Scientist: The target is an esterase from Desulfovibrio: MIAYVHGFNSSPASNTFGLLRRVFPNAHALRYPSSGLFPENLAHLQGQVAALRAEEAGPLVLVGSSLGGFYASQLSALLACNCALFNPVVRPAQALRQFVGPNTCFHGGQRWEFTDEMCDSYAIFSDARKAFVERLVVLGRADTLLDPAEARAYWKNHARIHETDDGHSLAALDGIITETLAAWQQ
The starting minibinder is: SKREQIAELLLEFAEAYLSLMANVGPKMSPEELARVKRTSRPMFIYMLRAKRAAKPIEEVKAKLKEMAQ

The predicted pose of the binder on its target:
Amino acid sequence: MIAYVHGFNSSPASNTFGLLRRVFPNAHALRYPSSGLFPENLAHLQGQVAALRAEEAGPLVLVGSSLGGFYASQLSALLACNCALFNPVVRPAQALRQFVGPNTCFHGGQRWEFTDEMCDSYAIFSDARKAFVERLVVLGRADTLLDPAEARAYWKNHARIHETDDGHSLAALDGIITETLAAWQQ
Amino acid sequence: SKREQIAELLLEFAEAYLSLMANVGPKMSPEELARVKRTSRPMFIYMLRAKRAAKPIEEVKAKLKEMAQ
Repeated sequence: MIAYVHGFNSSPASNTFGLLRRVFPNAHALRYPSSGLFPENLAHLQGQVAALRAEEAGPLVLVGSSLGGFYASQLSALLACNCALFNPVVRPAQALRQFVGPNTCFHGGQRWEFTDEMCDSYAIFSDARKAFVERLVVLGRADTLLDPAEARAYWKNHARIHETDDGHSLAALDGIITETLAAWQQ
Repeated sequence: SKREQIAELLLEFAEAYLSLMANVGPKMSPEELARVKRTSRPMFIYMLRAKRAAKPIEEVKAKLKEMAQ
């Protein structure tokens, strides 16, 4: 089964989850508040996965984009499952610092504040590269929000690196992505 | 060095909160989780900020003792 983790300031209503559901109608979306502290969000996501695994047998596959890619990598290591990471954040405290202050949710328009405390909670995390799992890291060459070279260097020798001509958001799931995810569910 | 030892100690405490949430947090009741957040979250945040500010070890020890009461 596939479980998807959305990015910062996003929700299960994301376009990327929509792309996944078109190919994998049984894909599940996980949810975390962007205002939560990292360790608490991680525990909340694990609780959701545990509930899904109680209802559905078979290999778990994690998919995440942007900050959700960071979370998917952490969950993958904790749960010993394969993951696909789309334009993943690799230094979340550094990447998120620019968003400290007022924010508006991408879906629904709710206003909220991202604080330095929330951002600081991402400064320490386990090294997911130590886990013996398979990973597909998908990087958009035109990504101007995150430097693809940073994720490429971080994941080198710990993942299959697949580069596309996309920006920060994938326009579609290509055959490498869909075939890999299908194989990992078997 | 003392700075490296302090940084390692602060990292160790922050990692303990991370480990607690990752390994036990999913199994906690809402009441247990609220209690842990009330008692342990302030320590976690203090440690991260103390590491960033390079606080001296004596100050960190005094603050942790105060917070444990």
All structures and binding effects here are predictions, not measurements.

What happens with the binder substitutions K37W and R41H? In its second helix, Lys37 rests against target Glu40, while Arg41 forms a salt bridge with Glu40 and touches target Leu37.

Colleague: That variant is predicted to bind far worse, with no reliable pose. Tryptophan is uncharged and histidine mostly so, which probably leaves the acidic Glu40 without a good partner.

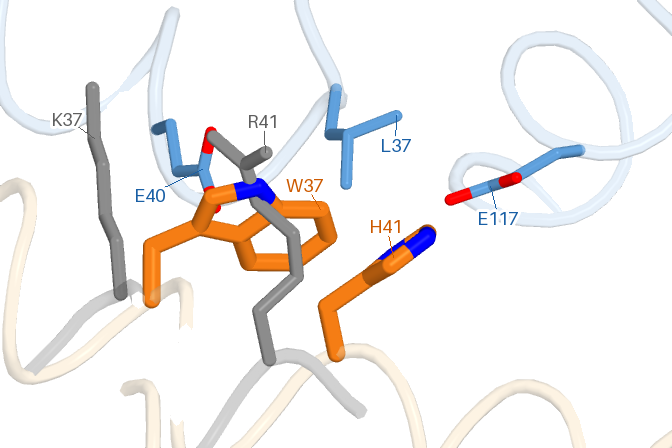
K37W and R41H laid onto the parent's pose near target Leu37, Glu40 and Glu117, with old side chains gray, new ones orange and target residues blue. Dashes in these pictures mark polar contacts in a single prediction; the description keeps to bonds found in a majority of the models.

Scientist: What about A14P, Y17H and K37H? In the first helix, Ala14 grazes target Ile124, and Tyr17 lies against target Pro39 and Glu40, hydrogen bonding to the latter. Lys37 also touches Glu40.

Colleague: It scores far below the parent sequence, and its placement is uncertain. Proline may disrupt the helix, and both histidines alter contacts with Glu40, so the causes can't be separated.

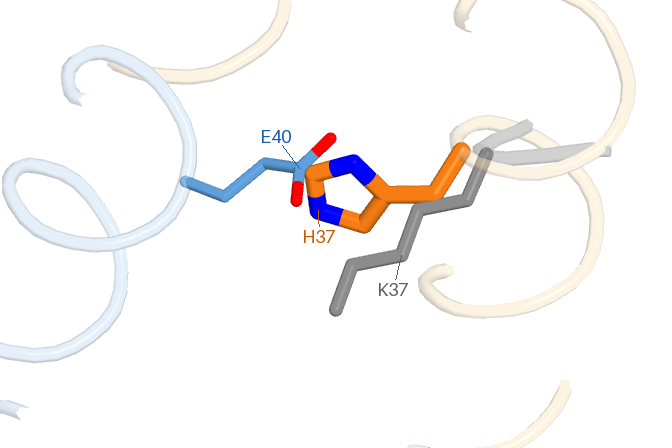
K37H laid onto the parent's pose beside target Glu40.

Scientist: Suppose we make G25I and R52E. Gly25 brushes target Ala43, and Arg52 pairs with target Asp120, though it also lies near the target's like-charged Arg97.

Colleague: Predicted binding is much worse, and no convincing complex emerges. Glutamate would face Asp120 with the same charge, apparently outweighing any relief near Arg97. Isoleucine could also crowd the space glycine leaves.

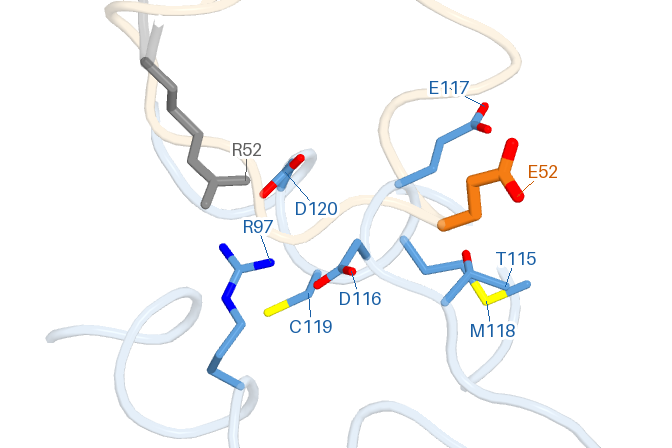
R52E laid onto the parent's pose near target Arg97, Asp116 and Asp120.

Scientist: And L48R with R49E? Both are in the second helix, where Leu48 contacts target Ile124 and Arg49 makes a salt bridge to target Glu117.

Colleague: This pair also scores far below the parent, without a dependable pose. It puts a charge against a hydrophobic side chain and an acid opposite another acid, and either could be costly.

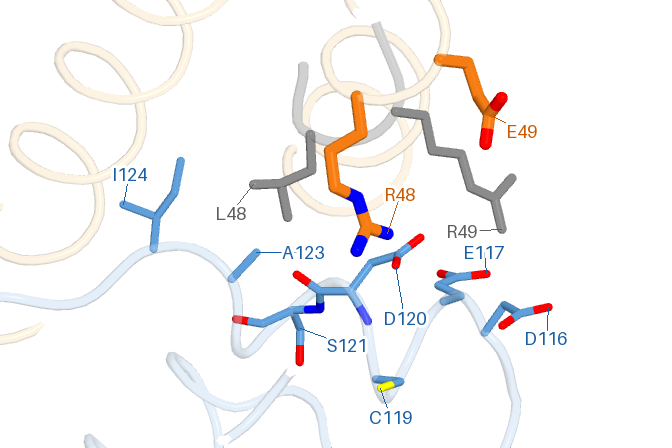
L48R and R49E laid onto the parent's pose near target Glu117, Asp120 and Ile124.

Scientist: How do R41W, F44Y and I45R fare? Arg41 bridges to target Glu40, Phe44 sits on target Pro39 and Ser121, and Ile45 on target Leu37 and Glu117.

Colleague: They are predicted to bind far worse, with no clear docking position. The salt bridge is no longer possible, and more polar groups replace two hydrophobic contacts, which probably suits Leu37 and Pro39 poorly.

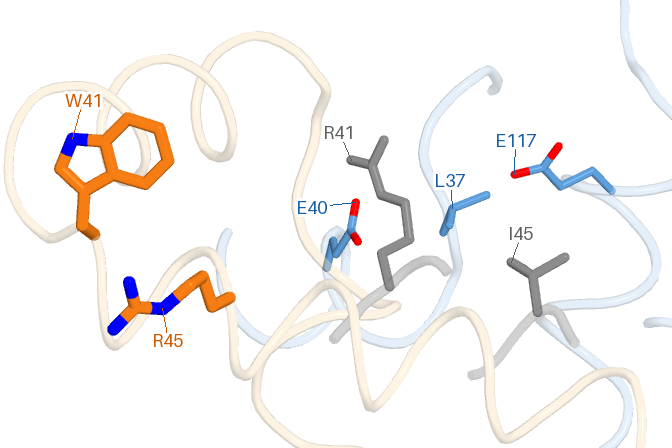
R41W and I45R laid onto the parent's pose near target Leu37, Glu40 and Glu117.

Scientist: Take K37R and R49Y, where the old residues meet target Glu40 and Glu117, respectively.

Colleague: The variant falls far below the parent and has no trustworthy pose. Position 37 keeps its charge, so the likelier culprit is tyrosine, which can't form an ion pair with Glu117, though neither substitution is tested alone.

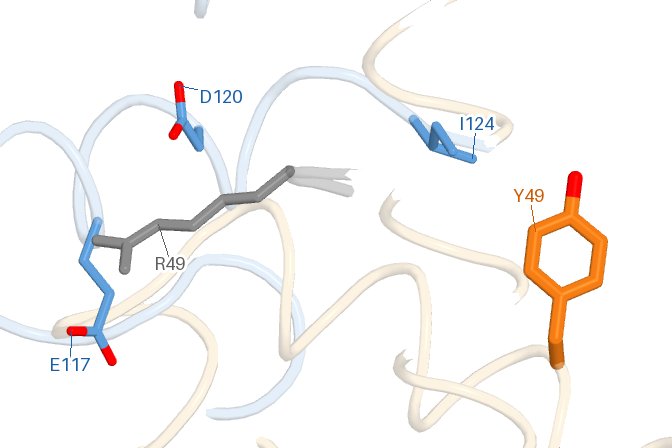
R49Y laid onto the parent's pose near target Glu117, Asp120 and Ile124.

Scientist: What do L11K and E32R do? Leu11, in the first helix, leans on target Ile124. Glu32, in the second, has no consistent target contact.

Colleague: This variant is predicted to bind far better and becomes the parent sequence. Lys11 still touches Ile124, Arg32 makes no lasting contact, and the binder shifts. Its Leu10 now reaches target Ile124, Ala14 meets Pro39, and Tyr17 trades Glu40 for Ala43, losing its hydrogen bond. Binder Leu18 leaves target Phe38. The new seating may fit better, but the contacts don't reveal why these substitutions produce it.

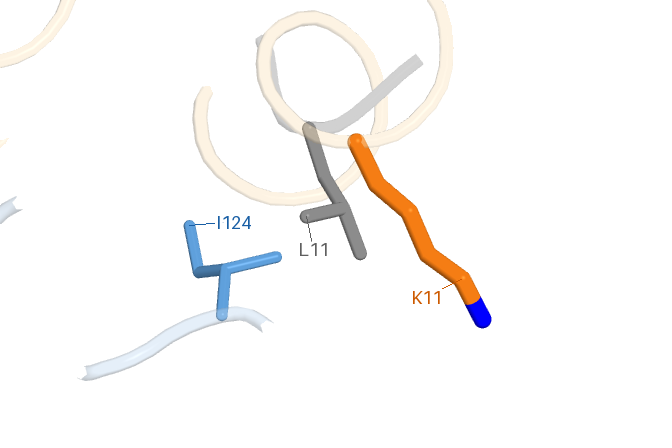
L11K beside target Ile124, with the old binder laid onto the new pose.

Scientist: From there, what about A22Q and R49T? Ala22 only skims target Gln46, while Arg49 lies along target Glu117 and forms a salt bridge with it.

Colleague: Predicted binding gets worse. Gln22 makes fuller contact with Gln46, but the short, neutral Thr49 hardly reaches Glu117. Losing the ion pair probably costs more than glutamine adds.

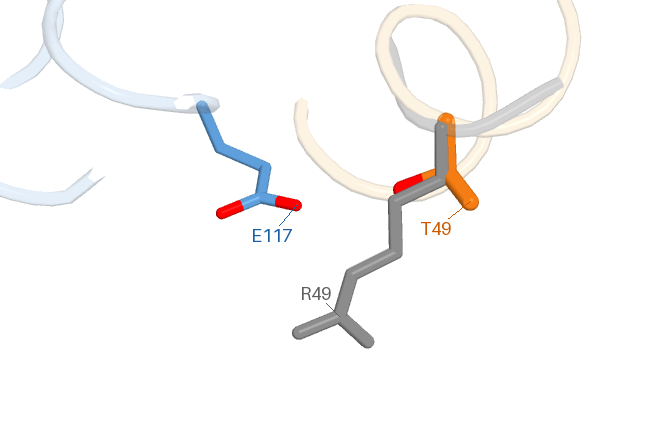
R49T beside target Glu117.

Scientist: Consider I45K and R49K. Ile45 covers target Leu37 and Glu117, and Arg49 is paired with that same glutamate.

Colleague: It scores far below the parent, and the pose becomes unreliable. Positive charge near Glu117 is evidently not enough. Lys45 may cover Leu37 poorly, or Lys49 may lack the reach and hydrogen bonding of arginine.

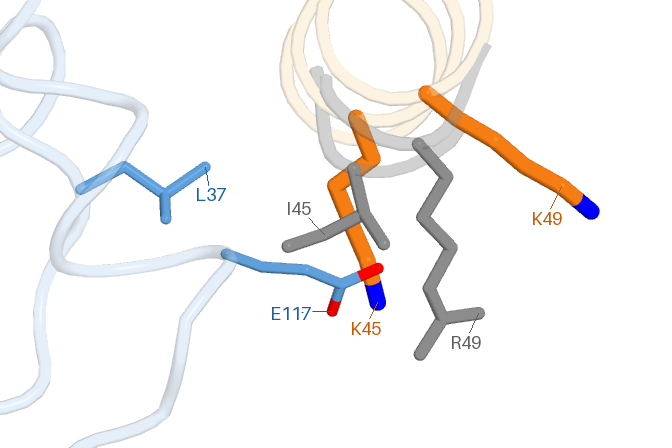
I45K and R49K near target Leu37 and Glu117.

Scientist: How about I6V, A7G and P42E? Ala7 touches target Ile124, while binder Ile6 and Pro42 make no regular contact.

Colleague: Together they are predicted to bind better, so all three enter the parent sequence. None of the new residues holds a steady contact, and Lys11 leaves Ile124, but binder Ala14, Glu15 and Leu18 gain contact with target Phe125. Trimming position 7 may let the first helix settle on that ring, or removing proline may steady the second helix. No single substitution can take the credit.

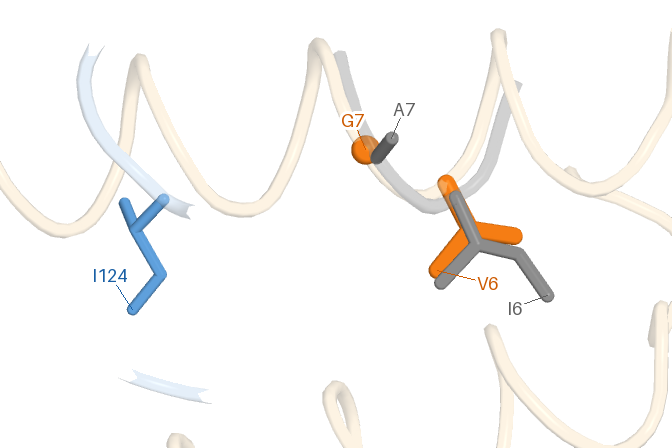
A7G and I6V near target Ile124.

Scientist: And A34E with A53E? Neither alanine, both in the second helix, has a stable contact with the target.

Colleague: The variant scores about level with the parent and isn't kept. The glutamates don't engage the target either, and probably face solvent. Binder Ala14 loses its contact with target Pro39 at no evident cost.

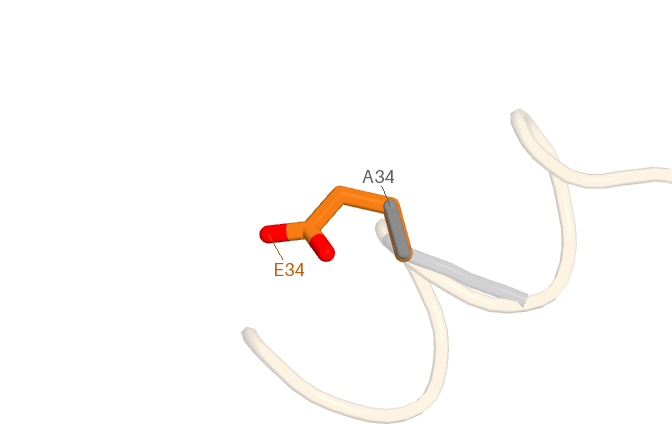
A34E, with no target residue close enough to be drawn.

Scientist: What comes of L18Y, M21F and R52Y? Leu18 nestles among target Leu42, Ala43 and Phe125, with a backbone hydrogen bond to Gln46. Met21 touches target Ala43, and Arg52 lies against target Asp116 while pairing with Asp120.

Colleague: Predicted binding is far worse, with no credible pose. Rigid rings may not fit where leucine and methionine do, and Tyr52 gives up the charge that complements Asp120.

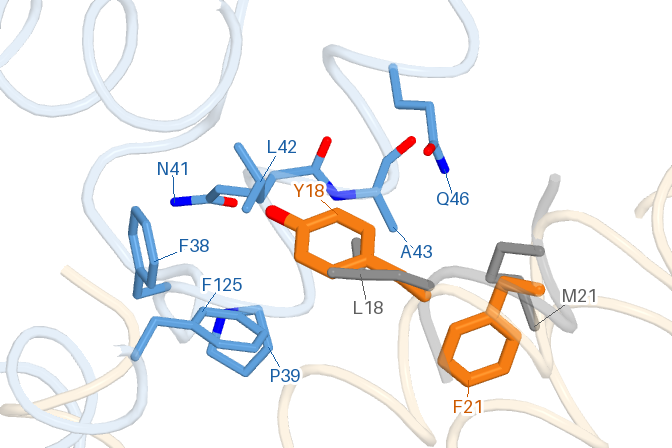
L18Y and M21F laid onto the parent's pose near target Leu42, Ala43, Gln46 and Phe125.

Scientist: Suppose we make S19K, L20V and K55V. Ser19 and Leu20 are in the first helix and Lys55 is in a loop, all without persistent target contacts.

Colleague: Predicted binding is essentially unchanged, and the parent stays. The replacements also remain clear of the target, which probably explains the tolerance.

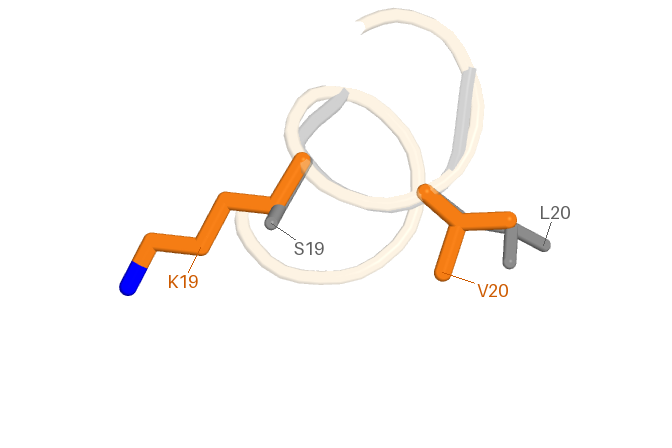
S19K and L20V, with no target residue close enough to be drawn.

Scientist: What about R41G and F44N? Arg41 lies across target Leu37 and Glu40, keeping its salt bridge, and Phe44 now covers target Leu37 and Pro39.

Colleague: That scores far below the parent, with no well-defined complex. Glycine removes the charge and tends to loosen helices, while the small, polar asparagine probably can't cover the hydrophobic patch.

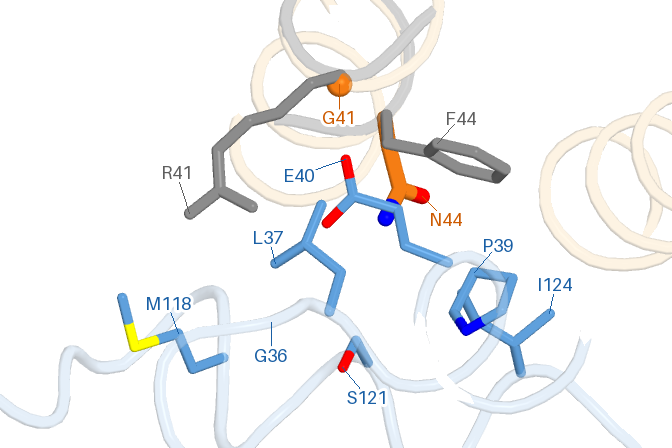
R41G and F44N laid onto the parent's pose near target Leu37, Pro39 and Glu40.

Scientist: And A22L with R41L? Ala22 is just within reach of target Gln46, and Arg41 again has Leu37 and Glu40 as its target partners.

Colleague: The pair is predicted to bind much worse, and the pose is uncertain. Leucine at 41 suits a helix and could touch Leu37, yet offers Glu40 no charge. That points to the salt bridge, though crowding by Leu22 may contribute.

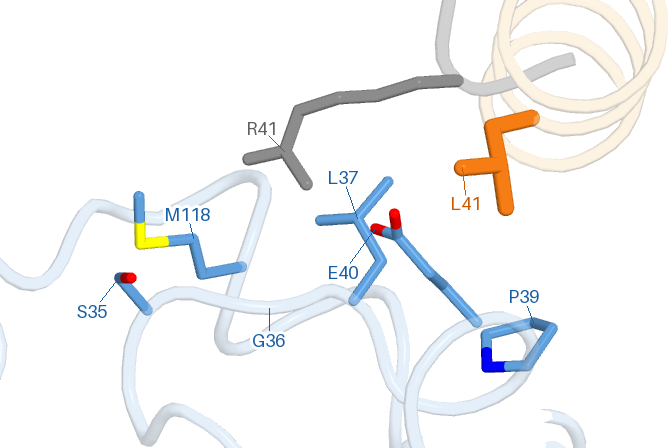
R41L near target Leu37, Pro39 and Glu40.

Scientist: How do L10Q, L48V and R52Y compare? Leu10 touches target Ile124, Leu48 spans target Glu117, Asp120, Ser121 and Ile124, and Arg52 meets target Asp116 and Asp120.

Colleague: They score far below the parent and yield no reliable placement. Polar glutamine and shorter valine probably both cover Ile124 less well, and tyrosine again forfeits the salt bridge to Asp120.

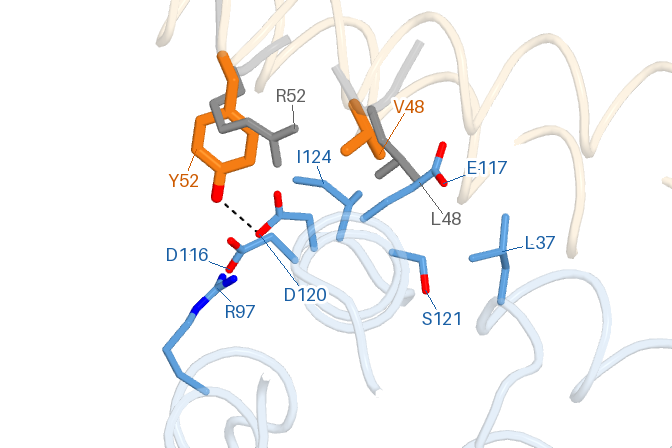
L48V and R52Y near target Asp116, Glu117, Asp120 and Ile124.

Scientist: What if K11L and R32E restore the starting residues? Lys11 now rests on target Phe125, and Arg32 still has no steady contact.

Colleague: The result scores about the same, so the parent is retained. Leu11 touches both Ile124 and Phe125, Glu32 stays unengaged, and binder Glu15 loses Phe125. Despite their earlier large gain, Lys11 and Arg32 seem dispensable once I6V, A7G and P42E are present.

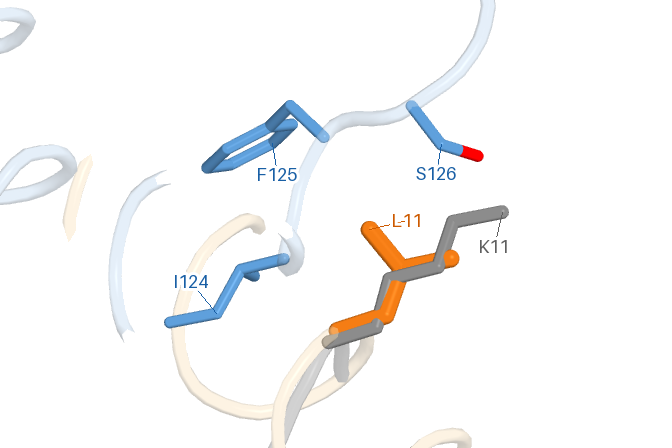
K11L near target Ile124, Phe125 and Ser126.

Scientist: Which design comes out best overall?

Colleague: The one carrying I6V, A7G, L11K, E32R and P42E, which is predicted to bind far better than the start, with a confidently modelled interface: SKREQVGELLKEFAEAYLSLMANVGPKMSPERLARVKRTSREMFIYMLRAKRAAKPIEEVKAKLKEMAQ

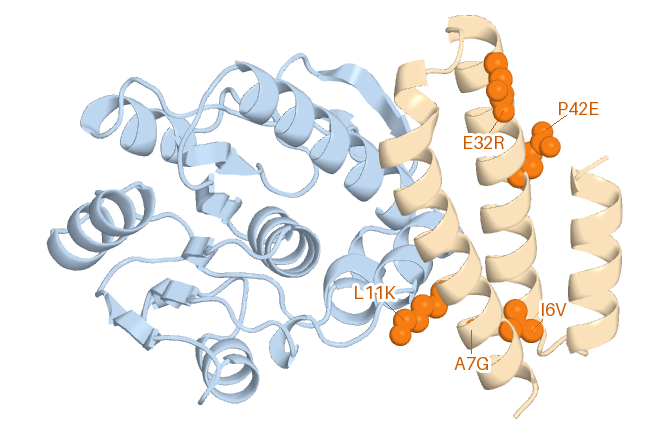
The final complex, with the target pale blue, the binder pale orange and side chains that differ from the start as orange spheres.

Scientist: So what does this target want from a binder?

Colleague: The predictions favor hydrophobic packing combined with arginines facing its acidic residues. On the binder's first helix, Leu10 covers target Ile124, small Ala14 fits against Pro39 and Phe125, and Leu18 lies among Leu42, Ala43 and Phe125. Tyr17 and Met21 rest on target Ala43, and position 11 accepts lysine or leucine beside Phe125.

On the second helix, they favor Phe44 over target Leu37 and Pro39, a hydrophobic residue at 45, and leucine at 48 beside target Ser121 and Ile124. Arg41, Arg49 and Arg52 pair with target Glu40, Glu117 and Asp120, respectively. Every variant replacing one of these arginines is predicted to bind worse, although each also carries other substitutions.

The predictions argue against removing or reversing those charges, making positions 44, 45 and 48 polar, or putting rings at 18 and 21. Positions away from the target, such as 19, 20, 34, 53 and 55, look tolerant. The predicted gains come with a reseating of the binder rather than new contacts by the substituted side chains, so the edges of the interface are worth exploring while its center is preserved.